# Tuning a nanobody against the putative regulatory protein DBX63_05955

The starting design is a 121-residue nanobody (VHH) modelled against DBX63_05955, a putative regulatory protein from the Terrabacteria group, or possibly one domain of it. Every structure and binding outcome here comes from a prediction model, not an experiment.

Target: MAVRLVNVGFGNVVAASRIIAIVAPDSAPAKRVVQEARERSRLIDASHGRRTRAVVVMDSMHVVLSALQPETLAGRVAAETD

Starting nanobody: EVQLVESGGGTVQPGGSLRLSCEVSGTISGIIVMGWDRQAPGKQRELVATINSDGFINYADSVKGRFAISRDKDKNTVYLEMNNLKPEDTAVYYCDVFRPTYSPRVFVKSWGQGTQVTVSS

Here is the predicted structure of the unmutated complex.
Amino acid sequence: MAVRLVNVGFGNVVAASRIIAIVAPDSAPAKRVVQEARERSRLIDASHGRRTRAVVVMDSMHVVLSALQPETLAGRVAAETD
Amino acid sequence: EVQLVESGGGTVQPGGSLRLSCEVSGTISGIIVMGWDRQAPGKQRELVATINSDGFINYADSVKGRFAISRDKDKNTVYLEMNNLKPEDTAVYYCDVFRPTYSPRVFVKSWGQGTQVTVSS
């Protein structure tokens, strides 16, 4: 089980291999995905009260809200752990 | 859009070897991670191996020492050399990439159609 973890802010981590999309929160599709996840109790808020800047969609259909920008998260997917 | 085409699957006996190839075409700039997943009948899809744009490689524990991932940056092709194959390696193998889309700030994972690997005595 080779699990690489991506820090999505404030020490919260997700498995890099399980991320299927990273999107900005502003679009209607992103808002719909967030609403559906909330309704199904699959929404994980990792923004800690800060403004959400990225919506991370997992292959389990869990959705993670992050205060990090999509580009920052994508860079961490590419990078290995320190 | 990108297209991923896997090849190299087949049927081999235990202990055998196969080399899978995946050609990635279309809008291919900015690929961040390439890799292989597999799905056996009745099981969830699992990670097999990844290689990032800097050449860092990661393997599932079940394949370490037996499988080798590599890529040809000039052709955007990723390979999986599979040695000492076991019946439990029987699965459909999917090539995948994680990349930016045409829309800025949108990053997605894409998969090919898969290639069947069968290890049977």

Numbering is sequential along each chain, without an antibody scheme. The binder's CDR3 lies along the target's I20 to V23 strand, with backbone hydrogen bonds from binder F107 to target I22 and from binder K109 to target I20. Binder F98 and F107 sit between that strand and the target helix spanning P70 to A78. CDR1 and CDR2 meet the end of this helix and the following loop, while the framework touches target M1, S17, R18 and I20.

Each round mutates the binder and compares the result with the reference, meaning the best design so far.

## 1. F98->Y and F107->K

This variant shows a large loss in predicted affinity, and the model cannot place it reliably. In the reference, both CDR3 rings touch target I22 and A74, with F98 also reaching I19 and V77, and F107 reaching P70 and E71. A hydroxyl and a charged amine probably suit this mostly nonpolar surface poorly, though either could be responsible.

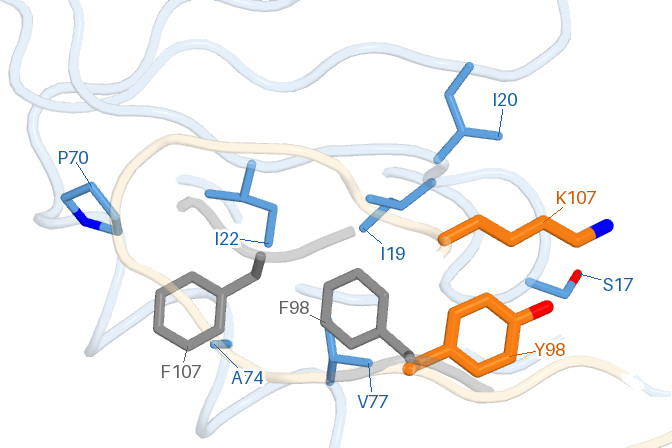
F98->Y and F107->K overlaid on the reference pose near target I22, A74 and V77, with old side chains gray, new ones orange and target residues blue. Each close-up shows one of several predicted models, with close polar atoms joined by dashes; the description keeps to bonds found in a majority of the models.

## 2. R105->Y and V106->I

Built from the reference, this variant is predicted to be a much weaker binder. In CDR3, R105 originally rests against target A24, P70 and E71, and V106 against V23. Tyrosine removes a positive charge beside acidic E71 and isoleucine adds bulk, but no trustworthy pose emerges to show which matters.

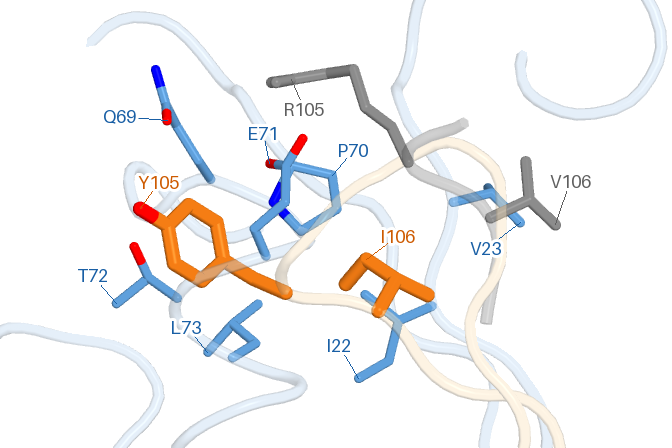
R105->Y and V106->I overlaid on the reference pose near target V23, P70 and E71.

## 3. N58->G and F98->H

For this pair, predicted binding heads sharply downward, leaving no dependable pose. CDR2's N58 only brushes target A2 and R4, whereas F98 sits among hydrophobic residues. The smaller, more polar histidine is my main suspect, although glycine could also loosen CDR2.

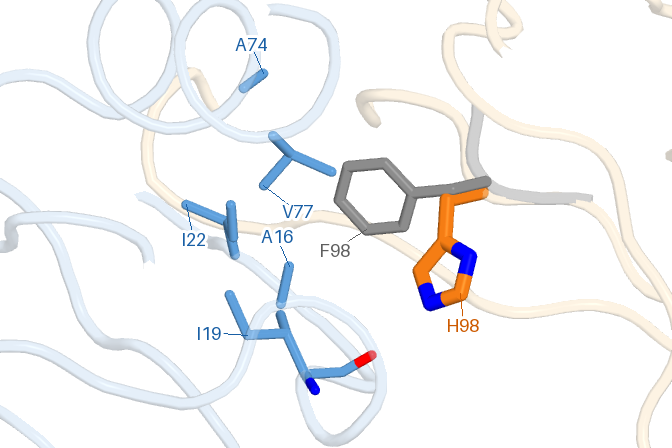
F98->H overlaid on the reference pose near target I19, I22, A74 and V77.

## 4. F98->Y and K109->R

With these mutations, the modelled complex seems far more loosely bound, and its arrangement is uncertain. CDR3's K109 lies against target I20 and hydrogen-bonds to the backbones of I20 and S17. Arginine keeps that charge, while tyrosine again brings a hydroxyl to the nonpolar patch. This round cannot separate them.

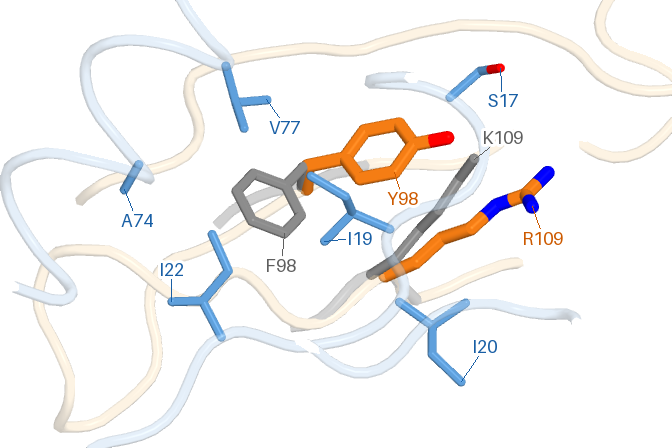
F98->Y and K109->R overlaid on the reference pose near target S17, I20, I22 and V77.

## 5. Y59->L and V106->N

Given these mutations, the binder is expected to bind much worse. Y59 in CDR2 has no consistent target contact to lose. Asparagine at 106 replaces a nonpolar, strand-friendly partner for target V23 with a polar one. That is a plausible cause, but there is no reliable pose to check.

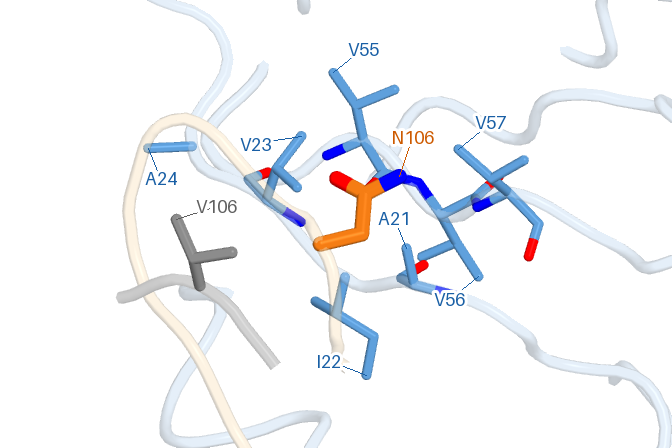
V106->N overlaid on the reference pose beside target A21 to A24.

## 6. F56->Q and F98->E

Predicted affinity falls steeply, and the model settles on no placement. CDR2 loses the ring that leans on target E80, and position 98 presents a carboxylate to target I19, I22, A74 and V77. Burying a charge there should be costly, though the mutations are not separated.

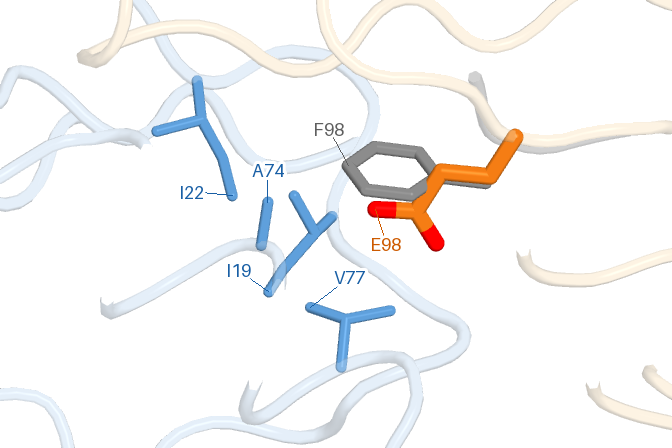
F98->E overlaid on the reference pose among target I19, I22, A74 and V77.

## 7. K109->R

This single mutation makes a much stronger predicted binder and becomes the reference. Arginine keeps the packing and backbone pairing with target I20. It trades lysine's hydrogen bond to the S17 backbone for bonds to the A16 and I19 backbones, and now rests against S17. Its broad guanidinium group probably bridges backbone carbonyls better than lysine's amine can.

Elsewhere, binder R105 gains a hydrogen bond to target Q69, and binder D61 stops packing against M1. In hindsight, round 4's loss points to F98->Y.

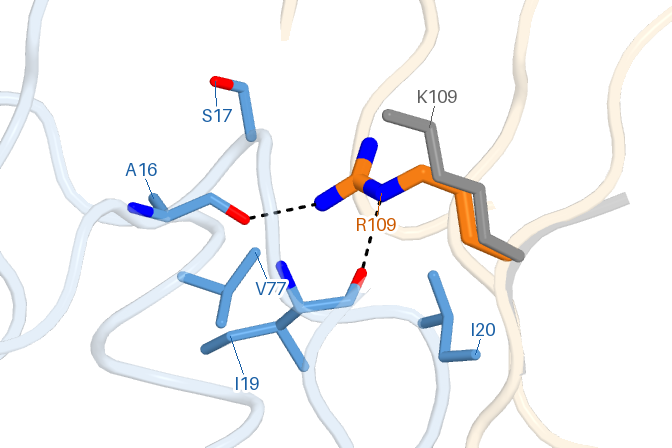
K109->R beside target A16, S17, I19 and I20.

## 8. F107->I

The direction of predicted binding is steeply down, with no credible pose. F107 pairs its backbone with target I22 and spreads its ring across I22, P70, E71 and A74. Isoleucine is also hydrophobic, so greasiness alone looks insufficient. The site probably needs phenylalanine's reach and flat shape.

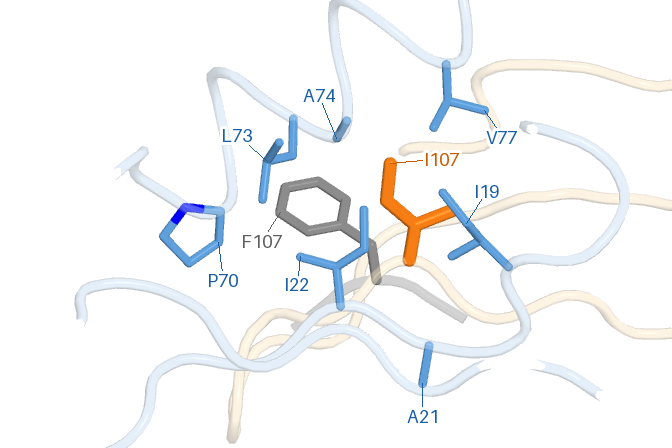
F107->I overlaid on the reference pose near target I22, P70 and A74.

## 9. I32->L and Y102->G

With this pair, the modelled complex seems more tightly bound, and both mutations carry forward. CDR1 position 32 touches target A78 before and after, while CDR3 position 102 has no lasting target contact either way. The contacts do not explain the gain, and neither mutation can claim it alone.

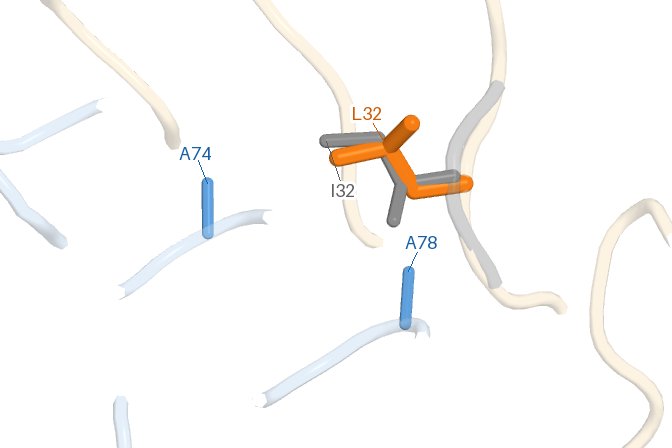
I32->L beside target A74 and A78.

## 10. V33->L and R109->P

These mutations are expected to make binding far worse, and the pose becomes unreliable. Proline lacks both arginine's hydrogen-bonding tip and a backbone NH, so it probably disrupts the bonds to target A16, I19 and I20. In CDR1, leucine may also crowd target V77 and A78, where V33 fits.

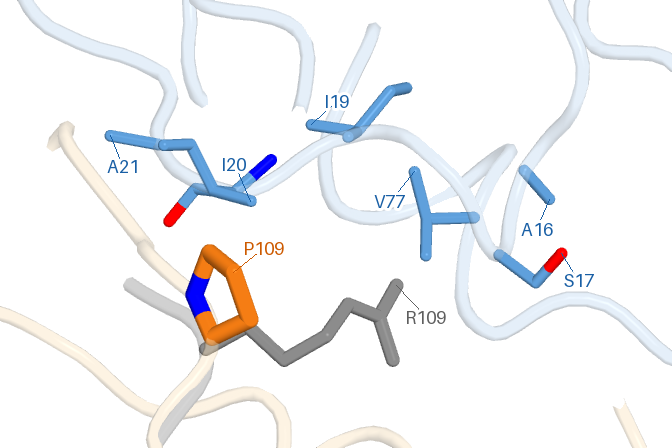
R109->P overlaid on the reference pose near target A16, S17, I19 and I20.

## 11. L32->I and F98->I

The result is a large loss of predicted affinity, without a convincing pose. Position 32, beside target A78, returns to a residue that supported a pose in earlier designs. That makes me suspect F98->I, which may underfill the space against target I22, A74 and V77.

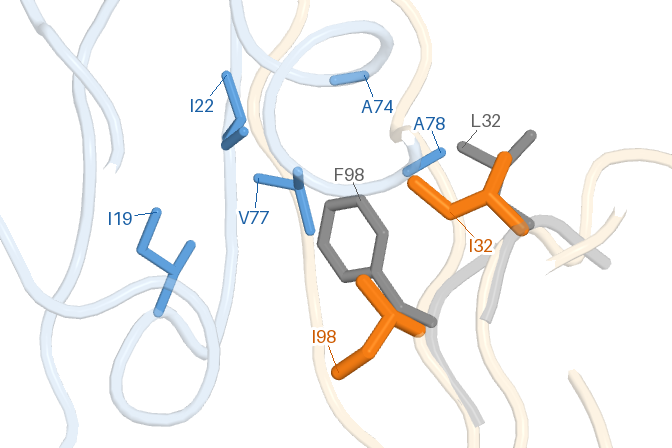
L32->I and F98->I overlaid on the reference pose near target I22, V77 and A78.

## 12. R105->S and V106->T

Against the reference, this variant is much the weaker predicted binder and cannot be placed with confidence. By now R105 pairs with the target's A24 backbone, hydrogen-bonds to Q69 and forms a salt bridge with E71. Serine is too short and uncharged to replace those side-chain interactions. Threonine also brings a hydroxyl toward target V23, so both may contribute.

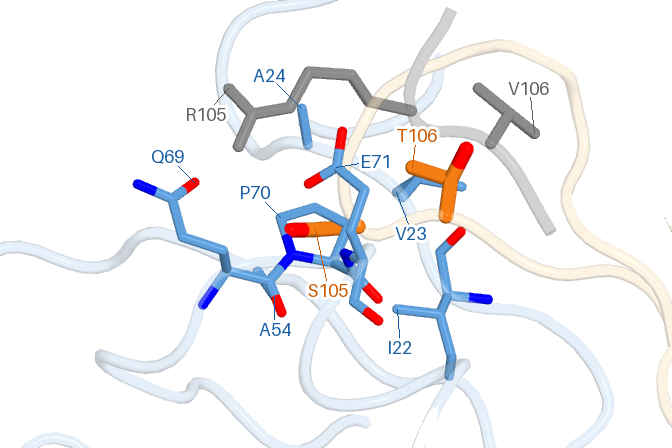
R105->S and V106->T overlaid on the reference pose near target V23, Q69 and E71.

## 13. N58->G and F107->H

Computed binding moves far downward, although a pose survives. H107 keeps the backbone bond to target I22 and the contact with A74, but loses the packing against I22, P70 and E71. Binder R105 gives up Q69 and E71, instead touching A24 and forming a salt bridge with target D26. Position 58 loses only a faint touch on target R4, so a poorer fit at 107 seems the likelier cause.

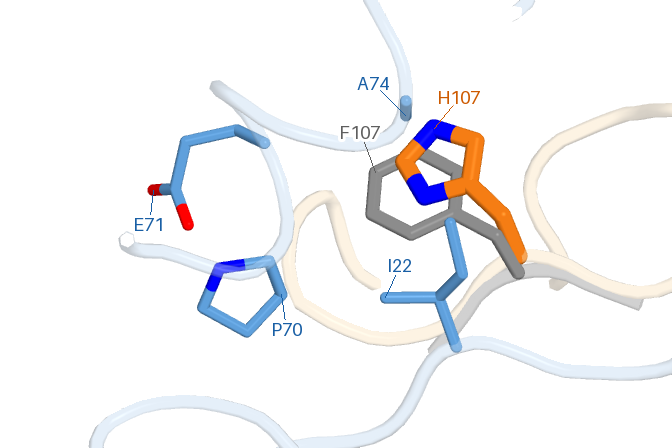
F107->H near target I22, P70, E71 and A74.

## 14. R105->L

With leucine here, the predicted complex seems much looser and has no dependable geometry. Leucine could still lean on target P70, but its side chain can neither hydrogen-bond to Q69 nor pair with E71. Together with rounds 2 and 12, this suggests the position needs arginine's length and charge.

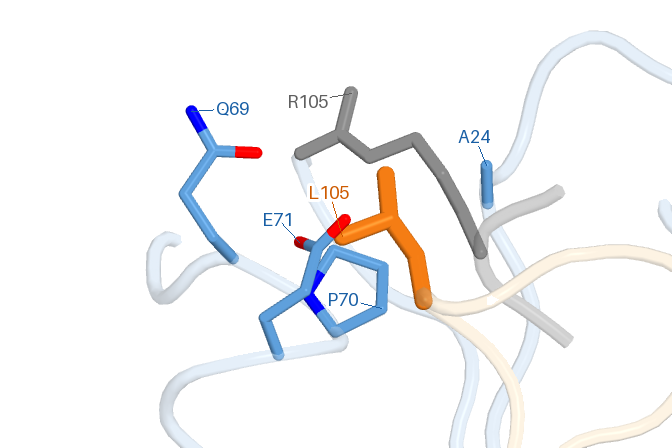
R105->L overlaid on the reference pose near target Q69, P70 and E71.

## 15. V33->D and F56->N

Given this pair, the binder will likely bind about as well as before, so the reference stays. D33 keeps target V77, drops A78 and forms a salt bridge with R4. N56 swaps packing against target E80 for a hydrogen bond to its backbone and a contact with T81.

Binder N52 and S53 gain contacts around target A78, with N52 also reaching R4, while F98 loses A74. The gains and losses may roughly cancel, and this edge appears tolerant of polar residues.

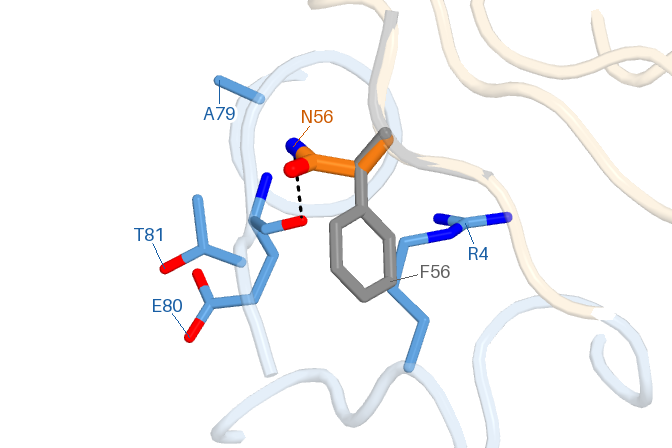
F56->N near target A79, E80 and T81, with the old binder overlaid on the new pose.

## 16. F98->I and F107->R

Predicted affinity drops heavily, and no reliable pose remains. Both rings that meet target I22 and A74 are gone, one replaced by a smaller branched group and the other by a flexible charged one. As in round 1, the hydrophobic center probably loses its fit.

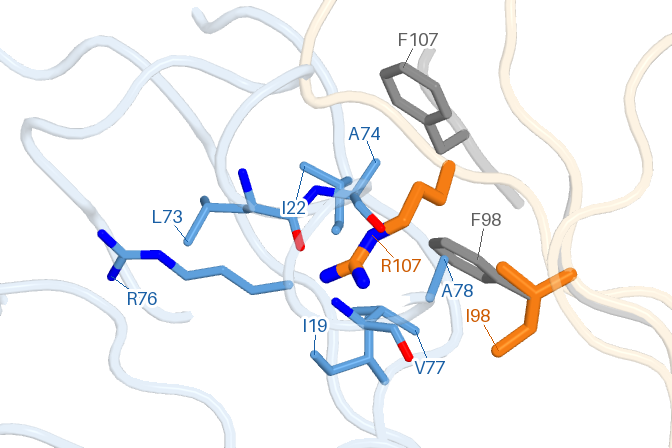
F98->I and F107->R overlaid on the reference pose near target I22, A74 and V77.

## 17. D54->R and Y59->L

This variant is the stronger predicted binder, and both mutations carry forward. Neither original CDR2 residue holds a steady target contact. R54 now lies against target E80, where a positive charge plausibly suits better than a negative one, although no salt bridge appears. L59 forms a backbone hydrogen bond with target M1, which framework L47 now also touches.

The credit cannot be divided. Still, Y59->L is tolerated here, which strengthens the suspicion of V106->N in round 5.

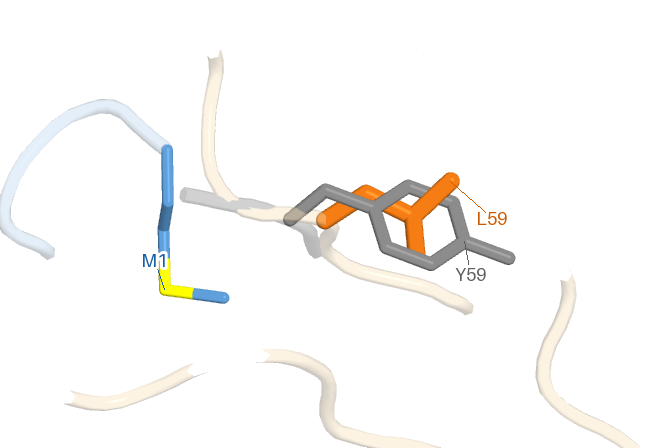
Y59->L beside target M1.

## 18. L59->I and F107->G

Predicted binding turns sharply downward, with no trustworthy pose. Glycine removes the entire side chain that covers target I22, P70, E71 and A74, and makes the paired backbone more flexible. That probably dominates, though isoleucine could also disturb position 59's backbone bond to target M1.

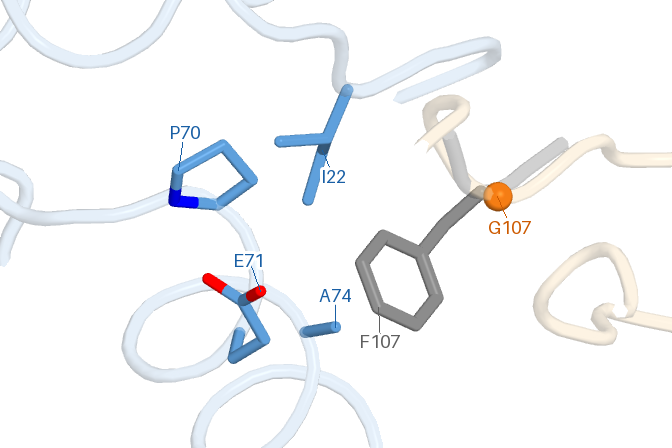
F107->G overlaid on the reference pose near target I22, P70, E71 and A74.

## The best design

The round 17 design is the best overall, carrying I32->L, D54->R, Y59->L, Y102->G and K109->R. It is predicted to bind far better than the start, with a confidently modelled interface.

Final nanobody: EVQLVESGGGTVQPGGSLRLSCEVSGTISGILVMGWDRQAPGKQRELVATINSRGFINLADSVKGRFAISRDKDKNTVYLEMNNLKPEDTAVYYCDVFRPTGSPRVFVRSWGQGTQVTVSS

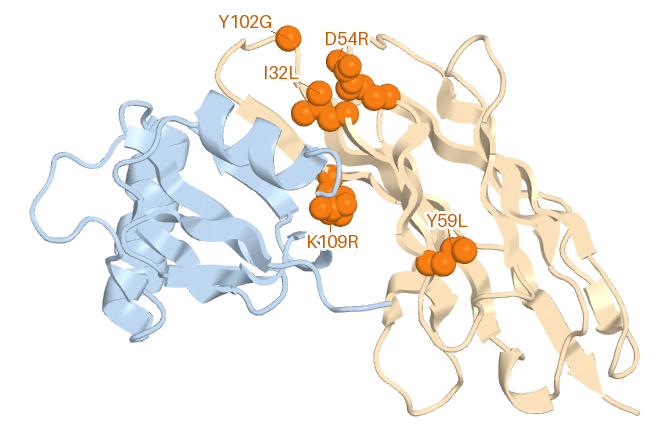
The final complex, with the target pale blue, the binder pale orange and side chains that differ from the start as orange spheres.

## What this target wants

The predictions favor a CDR3 paired with the target's I20 to V23 strand, with phenylalanines at binder 98 and 107 covering the surface around target I22, A74 and V77. They favor arginine at binder 109 for the target's A16 and I19 backbones, and at 105 for the region around E71. Valine at 106, against target V23, is the safest choice, although it is never mutated alone.

CDR1 and CDR2 offer more freedom. L32 with G102 in CDR3, and R54 with L59, are favored as pairs, the latter adding contacts at target E80 and M1. Polar residues at binder 33 and 56 are tolerated together.

The predictions argue against polar, charged or smaller replacements for the central phenylalanines, including tyrosine at 98 and isoleucine at 107. They also disfavor uncharged residues at 105 and, less directly, proline at 109.